# Tuning a minibinder against an Asgard Toprim protein

The target is a Toprim domain-containing protein from the Asgard archaea, possibly a single domain of it: MYWKSNEKLEEYEKKLIEILQTLDDKYEDFIIIVEGKRDEQLLRDFGVEAPIIRTQAGKSRFQLVEEIARKAGKGGKILILTDFDSEGIEIAKSLSRALERYDVRVMRRLRLVIRKYMGPYRAIEELVALFKKKDFPK

The starting design is a 68-residue minibinder: QEEIKDPDKEPTQEEFDAFRAAPPEIQEEVAARLGLSMSEINGEPDDENFQVAVLTFLVDQAKAAAAQ

The site centers on target residues R105 to Y117, a loop and helix where arginines and lysine surround the hydrophobic M107, L110, L112 and V113. The target's K26, Y27, I89, K93 and R122 lie nearby. The binder meets this surface with its N-terminal loop, the end of helix 2, and helix 4 with the loop leading into it.

All structures and binding changes here are computed predictions, and none has been checked by measurement. Each variant makes two replacements in the binder and is compared with the reference, the best design so far.

## L36H and Q51H

What do histidines at loop position 36 and helix 4 position 51 do?

Result: The variant ranks far lower, and the model cannot place it reliably on the target. In the reference, L36 grazes the target's R115 and R122, while Q51 rests against its L112. Rigid, polar rings may fit these spots poorly, but either replacement could be responsible.

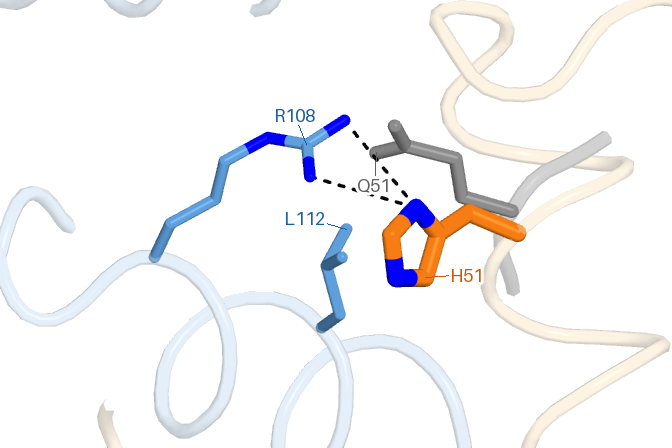
Q51H beside the target's R108 and L112, with the old side chain gray, the new one orange and target residues blue. The close-ups each come from a single predicted structure, whose polar contacts are dashed; only those that persist from model to model count as bonds in the text.

## E3K and V59N

How does the binder fare with lysine in its N-terminal loop and asparagine in helix 4?

Result: It is predicted to bind more weakly. E3 lies against the target's V113 and Y117 and hydrogen-bonds to Y117 and, through its backbone, R109. K3 only brushes the target's K26. N59 also loosens the contact V59 has with the target's K116. Adding positive charge near such a basic surface plausibly contributes.

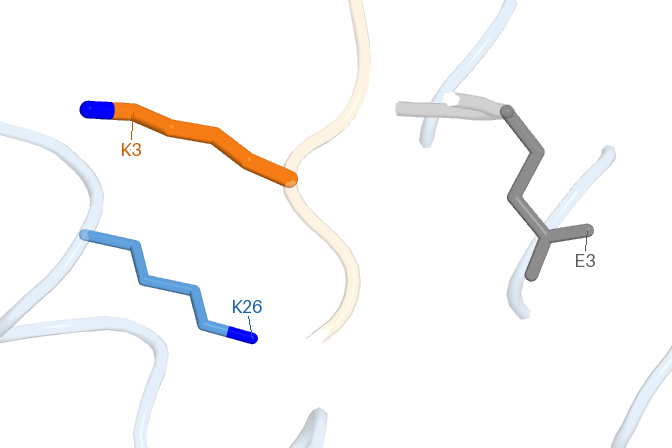
E3K near the target's K26, with the old binder laid onto the new pose.

## E3Y and D46Q

What if two acidic loop residues become tyrosine and glutamine?

Result: The ranking is about the same. Y3 gives up the glutamate's hydrogen bonds but leans on the target's R109 and V113, while the binder's I4 slips off the target's L110 and V113. Q46 loses the salt bridge from D46 to the target's K93. Neither acid appears essential.

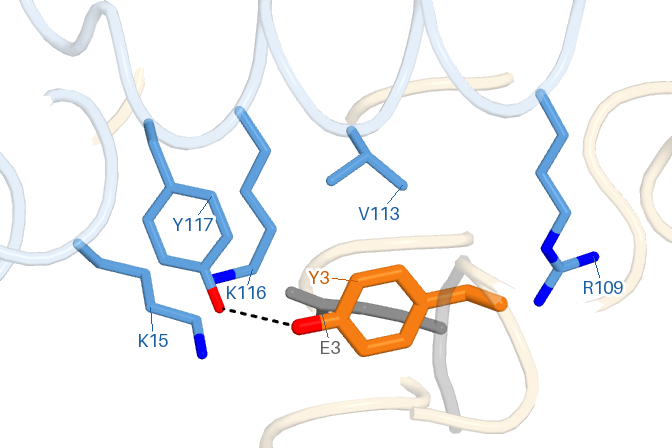
E3Y with the target's R109, V113, K116 and Y117.

## E48I and L55M

What follows from putting isoleucine and methionine into helix 4?

Result: The pair is predicted to destabilize the complex severely, leaving no dependable binding arrangement. E48 normally lies along the target's I89, R111 and L112 and forms a salt bridge with R111, which isoleucine cannot do. L55 covers the target's L112 and V113, where flexible methionine may fit less snugly.

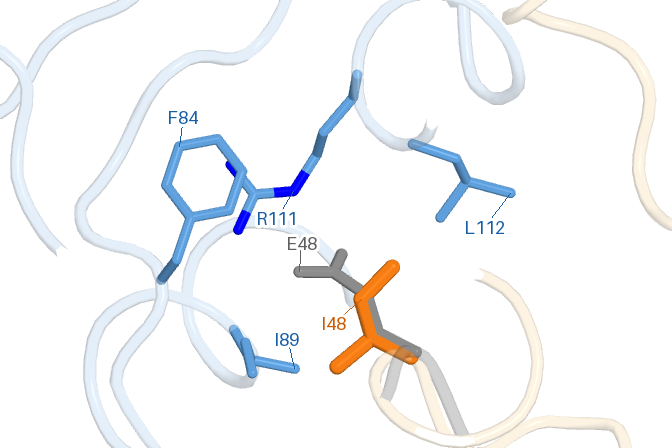
E48I among the target's F84, I89, R111 and L112, with the variant laid onto the earlier design's pose.

## P7A and L34D

What is the effect of alanine at loop position 7 with aspartate in helix 2?

Result: Predicted binding weakens. A7 keeps the proline's backbone hydrogen bonds to the target's R108, R109 and L110 and its contact with Y27, but no longer reaches M107. D34 loses the leucine's backbone hydrogen bonds to the target's R115 and R122 and hardly meets K116. A new salt bridge from the binder's E15 to the target's R109 does not make up the difference.

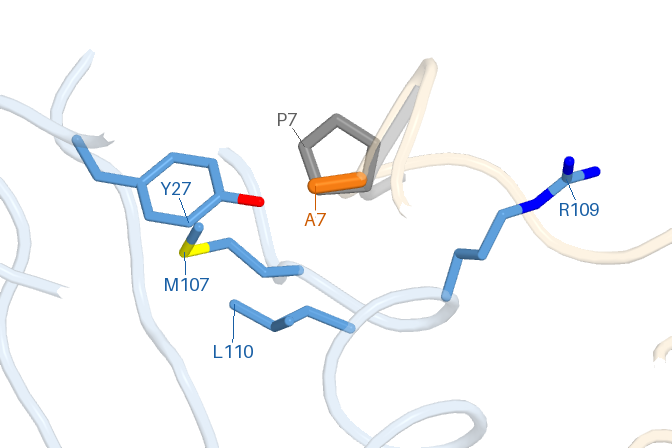
P7A with the target's Y27, M107, R109 and L110.

## P7Y and Q51I

How do tyrosine in the N-terminal loop and isoleucine in helix 4 compare with the reference?

Result: This variant ranks lower. The binder shifts, and Y7 has neither the proline's backbone pairing nor its contacts with the target's Y27 and M107. I51 only skims the target's R108 and L112, and the binder's D46 and L55 lose the target's K93 and L112, respectively. Tyrosine may be too bulky where the backbones meet.

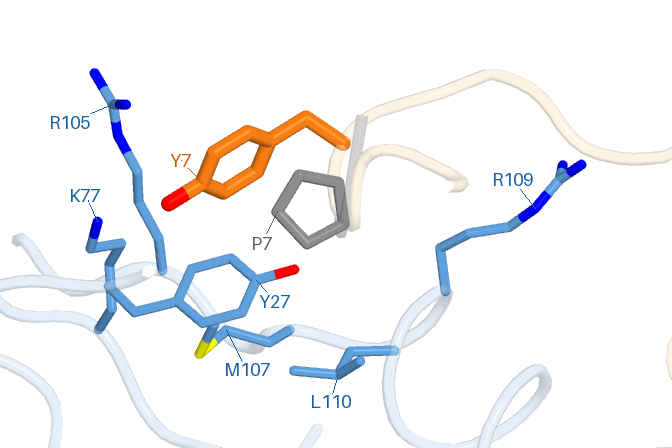
P7Y with the target's Y27, M107, R109 and L110.

## E48Q and N49L

What happens with glutamine and leucine side by side in helix 4?

Result: Binding is predicted to be much weaker, and the binder's position becomes uncertain. Glutamine keeps roughly the shape of E48 but lacks the charge that pairs with the target's R111. That is a likely cause, though leucine also removes a polar group from N49, at the fringe of the target's I89 and R115.

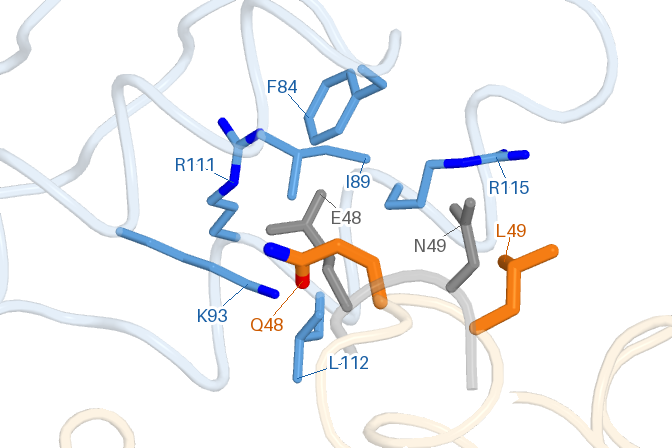
E48Q and N49L near the target's I89, R111, L112 and R115.

## D46Q and V52A

What does glutamine at loop position 46 do alongside alanine in helix 4?

Result: The design ranks far lower, with no trustworthy model of the complex. V52 nestles against the target's L112, R115 and K116, and alanine would fill less of that space. D46Q was tolerated alongside E3Y, so suspicion falls mainly on V52A.

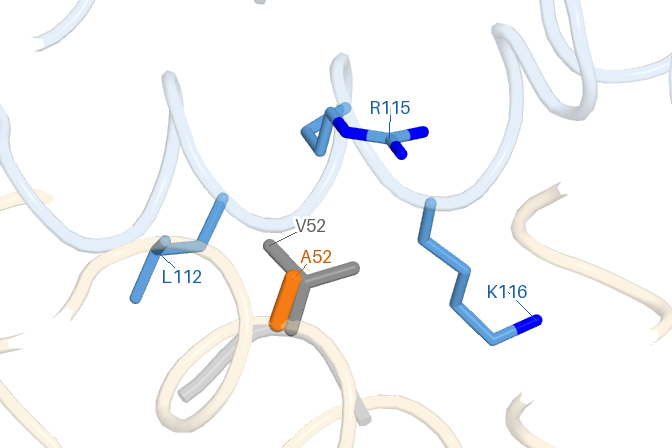
V52A facing the target's L112, R115 and K116.

## L34D and D46E

What comes of aspartate in helix 2 with a longer acid at loop position 46?

Result: A large destabilization is predicted, and the binder has no clear placement. E46 keeps the charge that D46 offers the target's K93, while D34 removes the leucine lying against the target's K116. Both variants with D34 lose ground, suggesting that a short acid suits this spot poorly despite the basic neighbors. The reference's contacts do not explain why this pairing falls further.

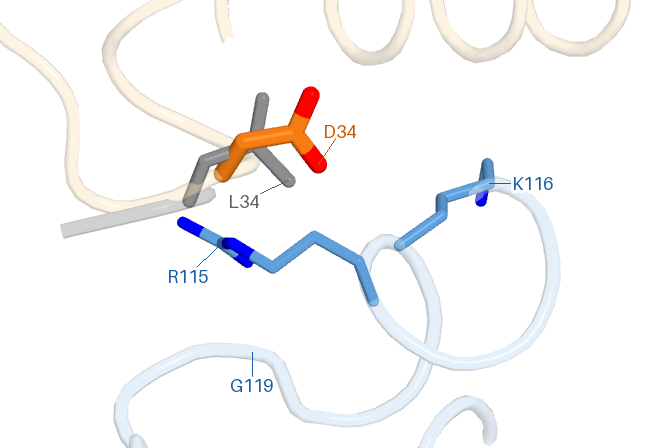
L34D near the target's R115, K116 and G119.

## R33K and D46W

How does the design respond to lysine in helix 2 and tryptophan at loop position 46?

Result: Predicted binding is essentially unchanged. Like the arginine, K33 makes only glancing contact near the target's G119. W46 forfeits the salt bridge to the target's K93, and the binder's K9 loses a backbone hydrogen bond to the target's R109. Again, that salt bridge looks dispensable.

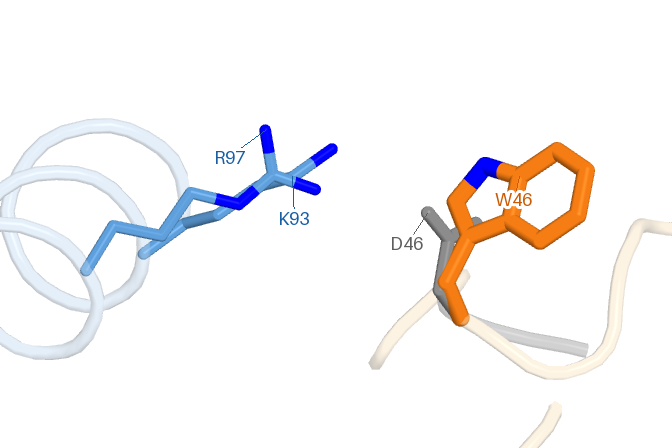
D46W beside the target's K93 and R97.

## P11F and V59T

What do phenylalanine in the N-terminal loop and threonine in helix 4 change?

Result: The variant is predicted to bind more tightly and becomes the reference. F11 meets the target's L112 as proline did, possibly covering it better, while T59 eases away from the target's K116. The target's R115 gains a salt bridge from the binder's E48 and a hydrogen bond from its N49, but loses the backbone bond from L34. The binder's K9 and E10 also release the target's R109 and R108. Neither replacement can be credited alone.

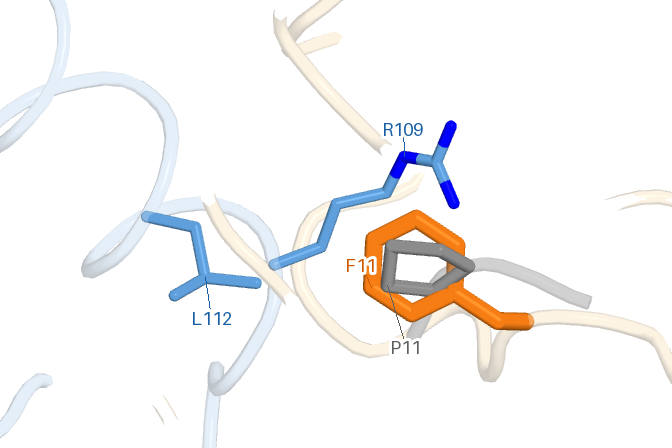
P11F with the target's R109 and L112.

## E3P and Q51D

Where do proline in the N-terminal loop and aspartate in helix 4 leave the design?

Result: It ranks about level with the reference. P3 abandons the glutamate's contacts with the target's V113 and Y117 and its salt bridge, present in this reference, to K116. D51 trades contact with the target's L112 for a salt bridge to R108, while the binder's D46 lets go of the target's K93. Gains and losses may cancel.

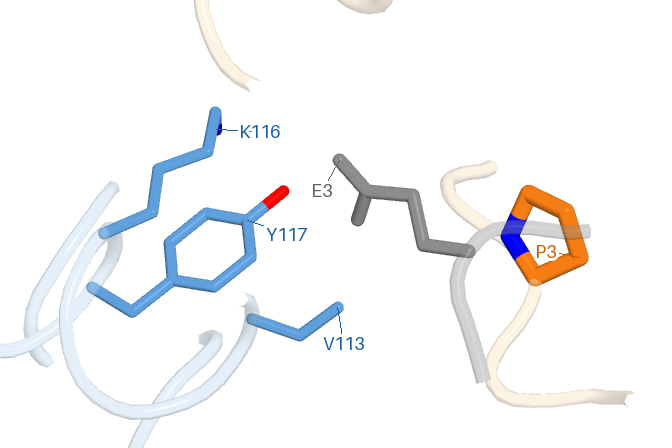
E3P near the target's V113, K116 and Y117.

## L55R and T56I

What if helix 4 carries arginine and isoleucine at these adjacent positions?

Result: The complex is predicted to be far less stable, with no convincing docking. L55 sits against the target's L112, V113 and K116, so arginine would bring positive charge onto a hydrophobic patch edged by lysine. That seems the likelier problem, although T56 also touches the target's K116.

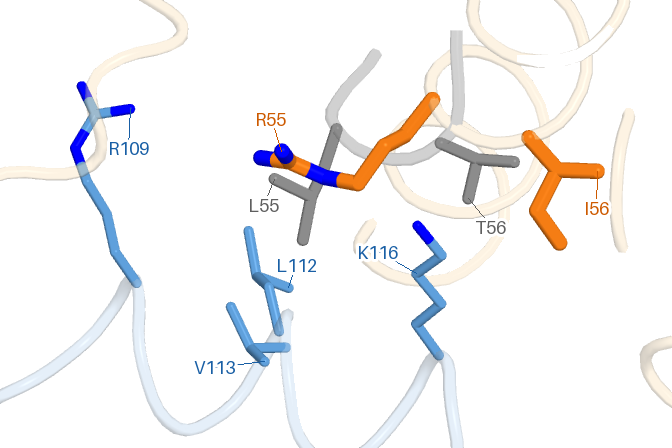
L55R and T56I with the target's R109, L112, V113 and K116.

## F11H and E48A

How do histidine in the N-terminal loop and alanine in helix 4 fare?

Result: They rank far lower, and the binding mode is unresolved. Histidine is a more polar partner than F11 for the target's L112. Alanine can neither span the target's I89, R111 and L112 nor pair with R111 and R115. Every replacement of E48 so far accompanies a large drop, though none is tested alone.

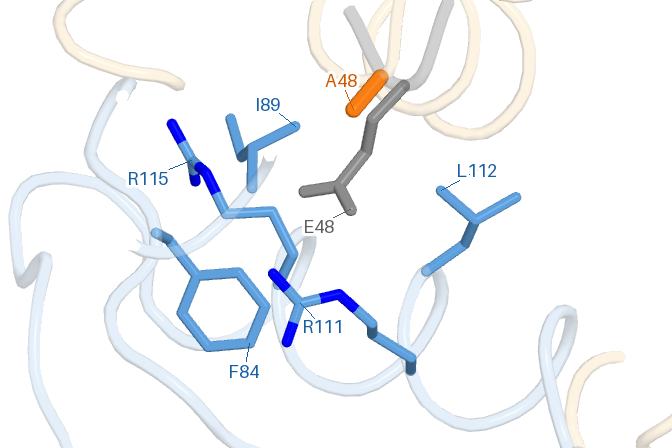
E48A with the target's I89, R111, L112 and R115.

## D8Y and V52E

What happens with tyrosine at loop position 8 and glutamate in helix 4?

Result: Much weaker binding is predicted, without a reliable structure for the complex. Tyrosine cannot keep the salt bridge between D8 and the target's R105. Glutamate might seem a match for the target's R115 and K116, but V52 probably fits against the nonpolar stems of those side chains, where a charge could be costly.

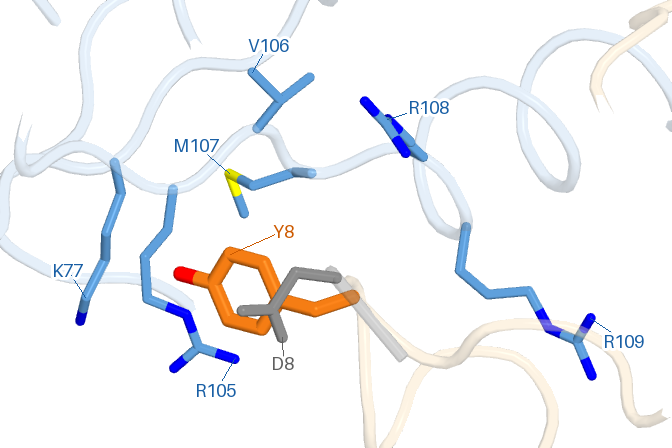
D8Y beside the target's R105, M107 and R109.

## E2D and R33Q

What do aspartate near the N-terminus and glutamine in helix 2 bring?

Result: This variant ranks higher and takes over as the reference. Neither position holds a consistent target contact before or after, and the only new proximity is between like charges, the binder's K63 and the target's K116. The contacts do not explain the gain, though removing an arginine may ease repulsion from the basic site.

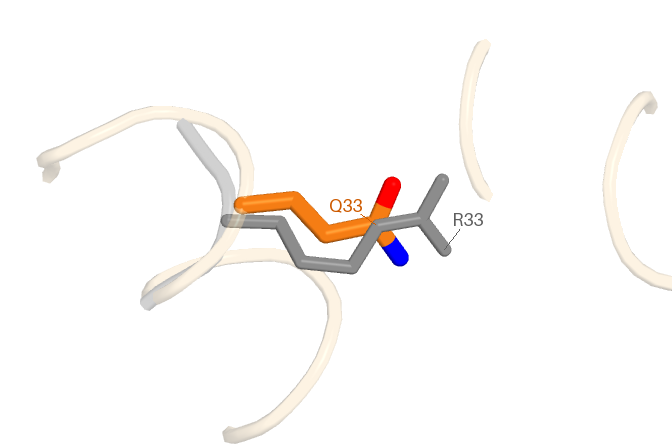
R33Q, with no target residue close enough to be drawn.

## L34Q and N49Q

What is the effect of glutamines in helices 2 and 4?

Result: Tighter binding is predicted, and both replacements carry forward into the reference. Q34 exchanges the leucine's backbone bond to the target's R122 for backbone and side-chain hydrogen bonds to R115. It also lies along the target's K116 and bonds to its backbone. Q49 keeps the asparagine's hydrogen bond to the target's R115 and adds contact with I89.

Elsewhere, the binder's E48 loses its salt bridge to the target's R115, I4 leaves the target's V113, and L55 takes over from V52 against the target's K116. Glutamine's reach and its ability to donate and accept hydrogen bonds may suit both positions.

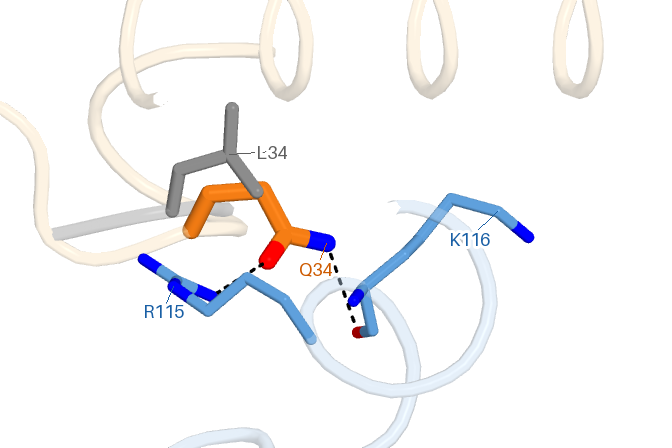
L34Q with the target's R115 and K116.

## D8W and F11W

What do two tryptophans in the N-terminal loop do?

Result: The variant ranks far lower. W8 lies against the target's K77, R105 and M107 but gives up the salt bridge to R105, and W11 largely loses the target's L112. The binder's P7 separates from the target's L110, and its K9 approaches the like-charged target residue R109. The large rings may distort the loop.

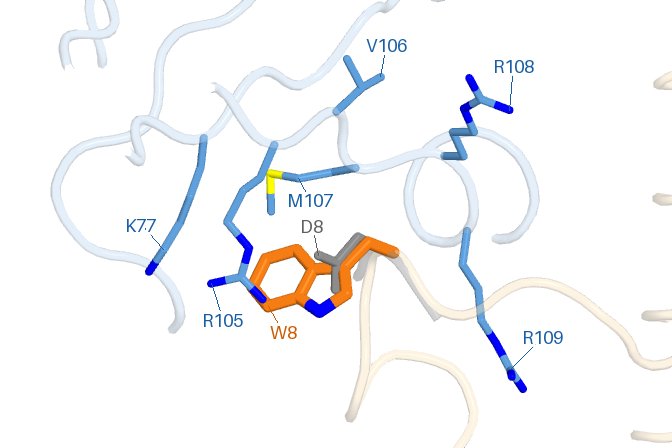
D8W with the target's K77, R105 and M107.

## D8T and E10Q

How does the same loop fare with threonine and glutamine in place of two acids?

Result: It is predicted to bind more weakly. T8 touches the target's R105 and M107, with a hydrogen bond to R105 replacing the salt bridge. Q10, like the glutamate, stays at the margin of the target's R108 and R109. The binder's K9 moves against the target's R109, and its E3 and D46 lose their salt bridges. Reduced negative charge is a plausible explanation.

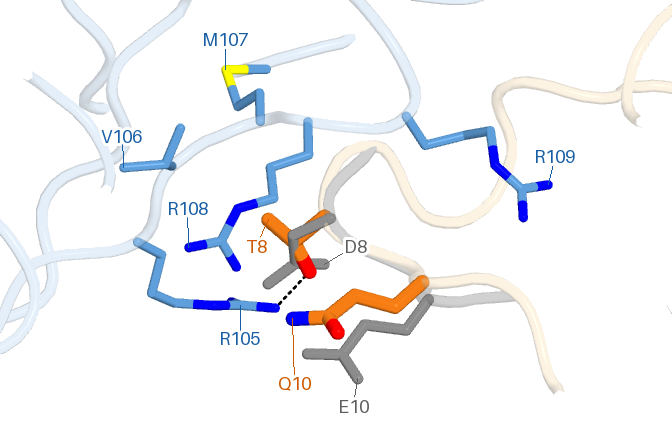
D8T and E10Q with the target's R105, M107, R108 and R109.

## The final design

The best design overall carries E2D, P11F, R33Q, L34Q, N49Q and V59T: QDEIKDPDKEFTQEEFDAFRAAPPEIQEEVAAQQGLSMSEINGEPDDEQFQVAVLTFLTDQAKAAAAQ

It ranks far higher than the start, and its interface is predicted with confidence. In this model, D2 also forms a salt bridge with the target's K26.

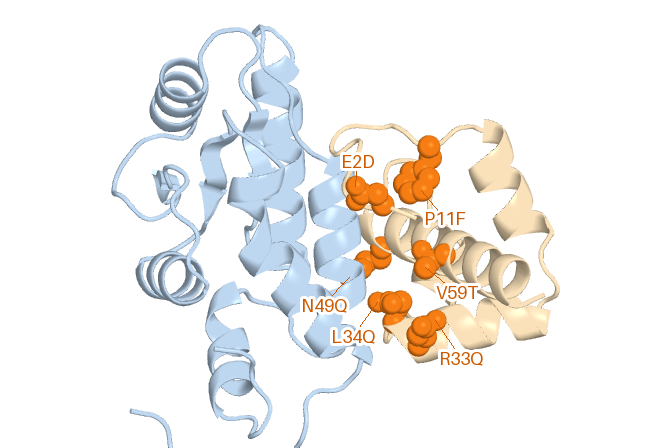
The final complex, with the target pale blue, the binder pale orange and the side chains that differ from the start as orange spheres.

## What this target wants from a binder

The predictions favor a close hydrophobic fit ringed by acids and hydrogen-bonding groups, though paired replacements make each position's role an inference. Binder residues F11 and L55 cover the target's L112, with L55 extending to V113 and K116, and compact V52 sits against the target's R115. Proline at binder position 7 fits the target's Y27, M107 and L110 while its backbone pairs with R108 through L110.

The favored acids are the binder's E48, facing the target's R111, and D8, facing its R105. Glutamines at binder positions 34 and 49 suit the target's R115. Binder positions 3 and 46 appear more forgiving, as both can lose their acids with little predicted change.

The predictions argue against removing the charge at binder positions 8 or 48, shrinking or charging V52, replacing L55, or placing aspartate at 34. They also disfavor large aromatics at 7 or 8, tryptophan or histidine at 11, and added positive charge facing this already basic site.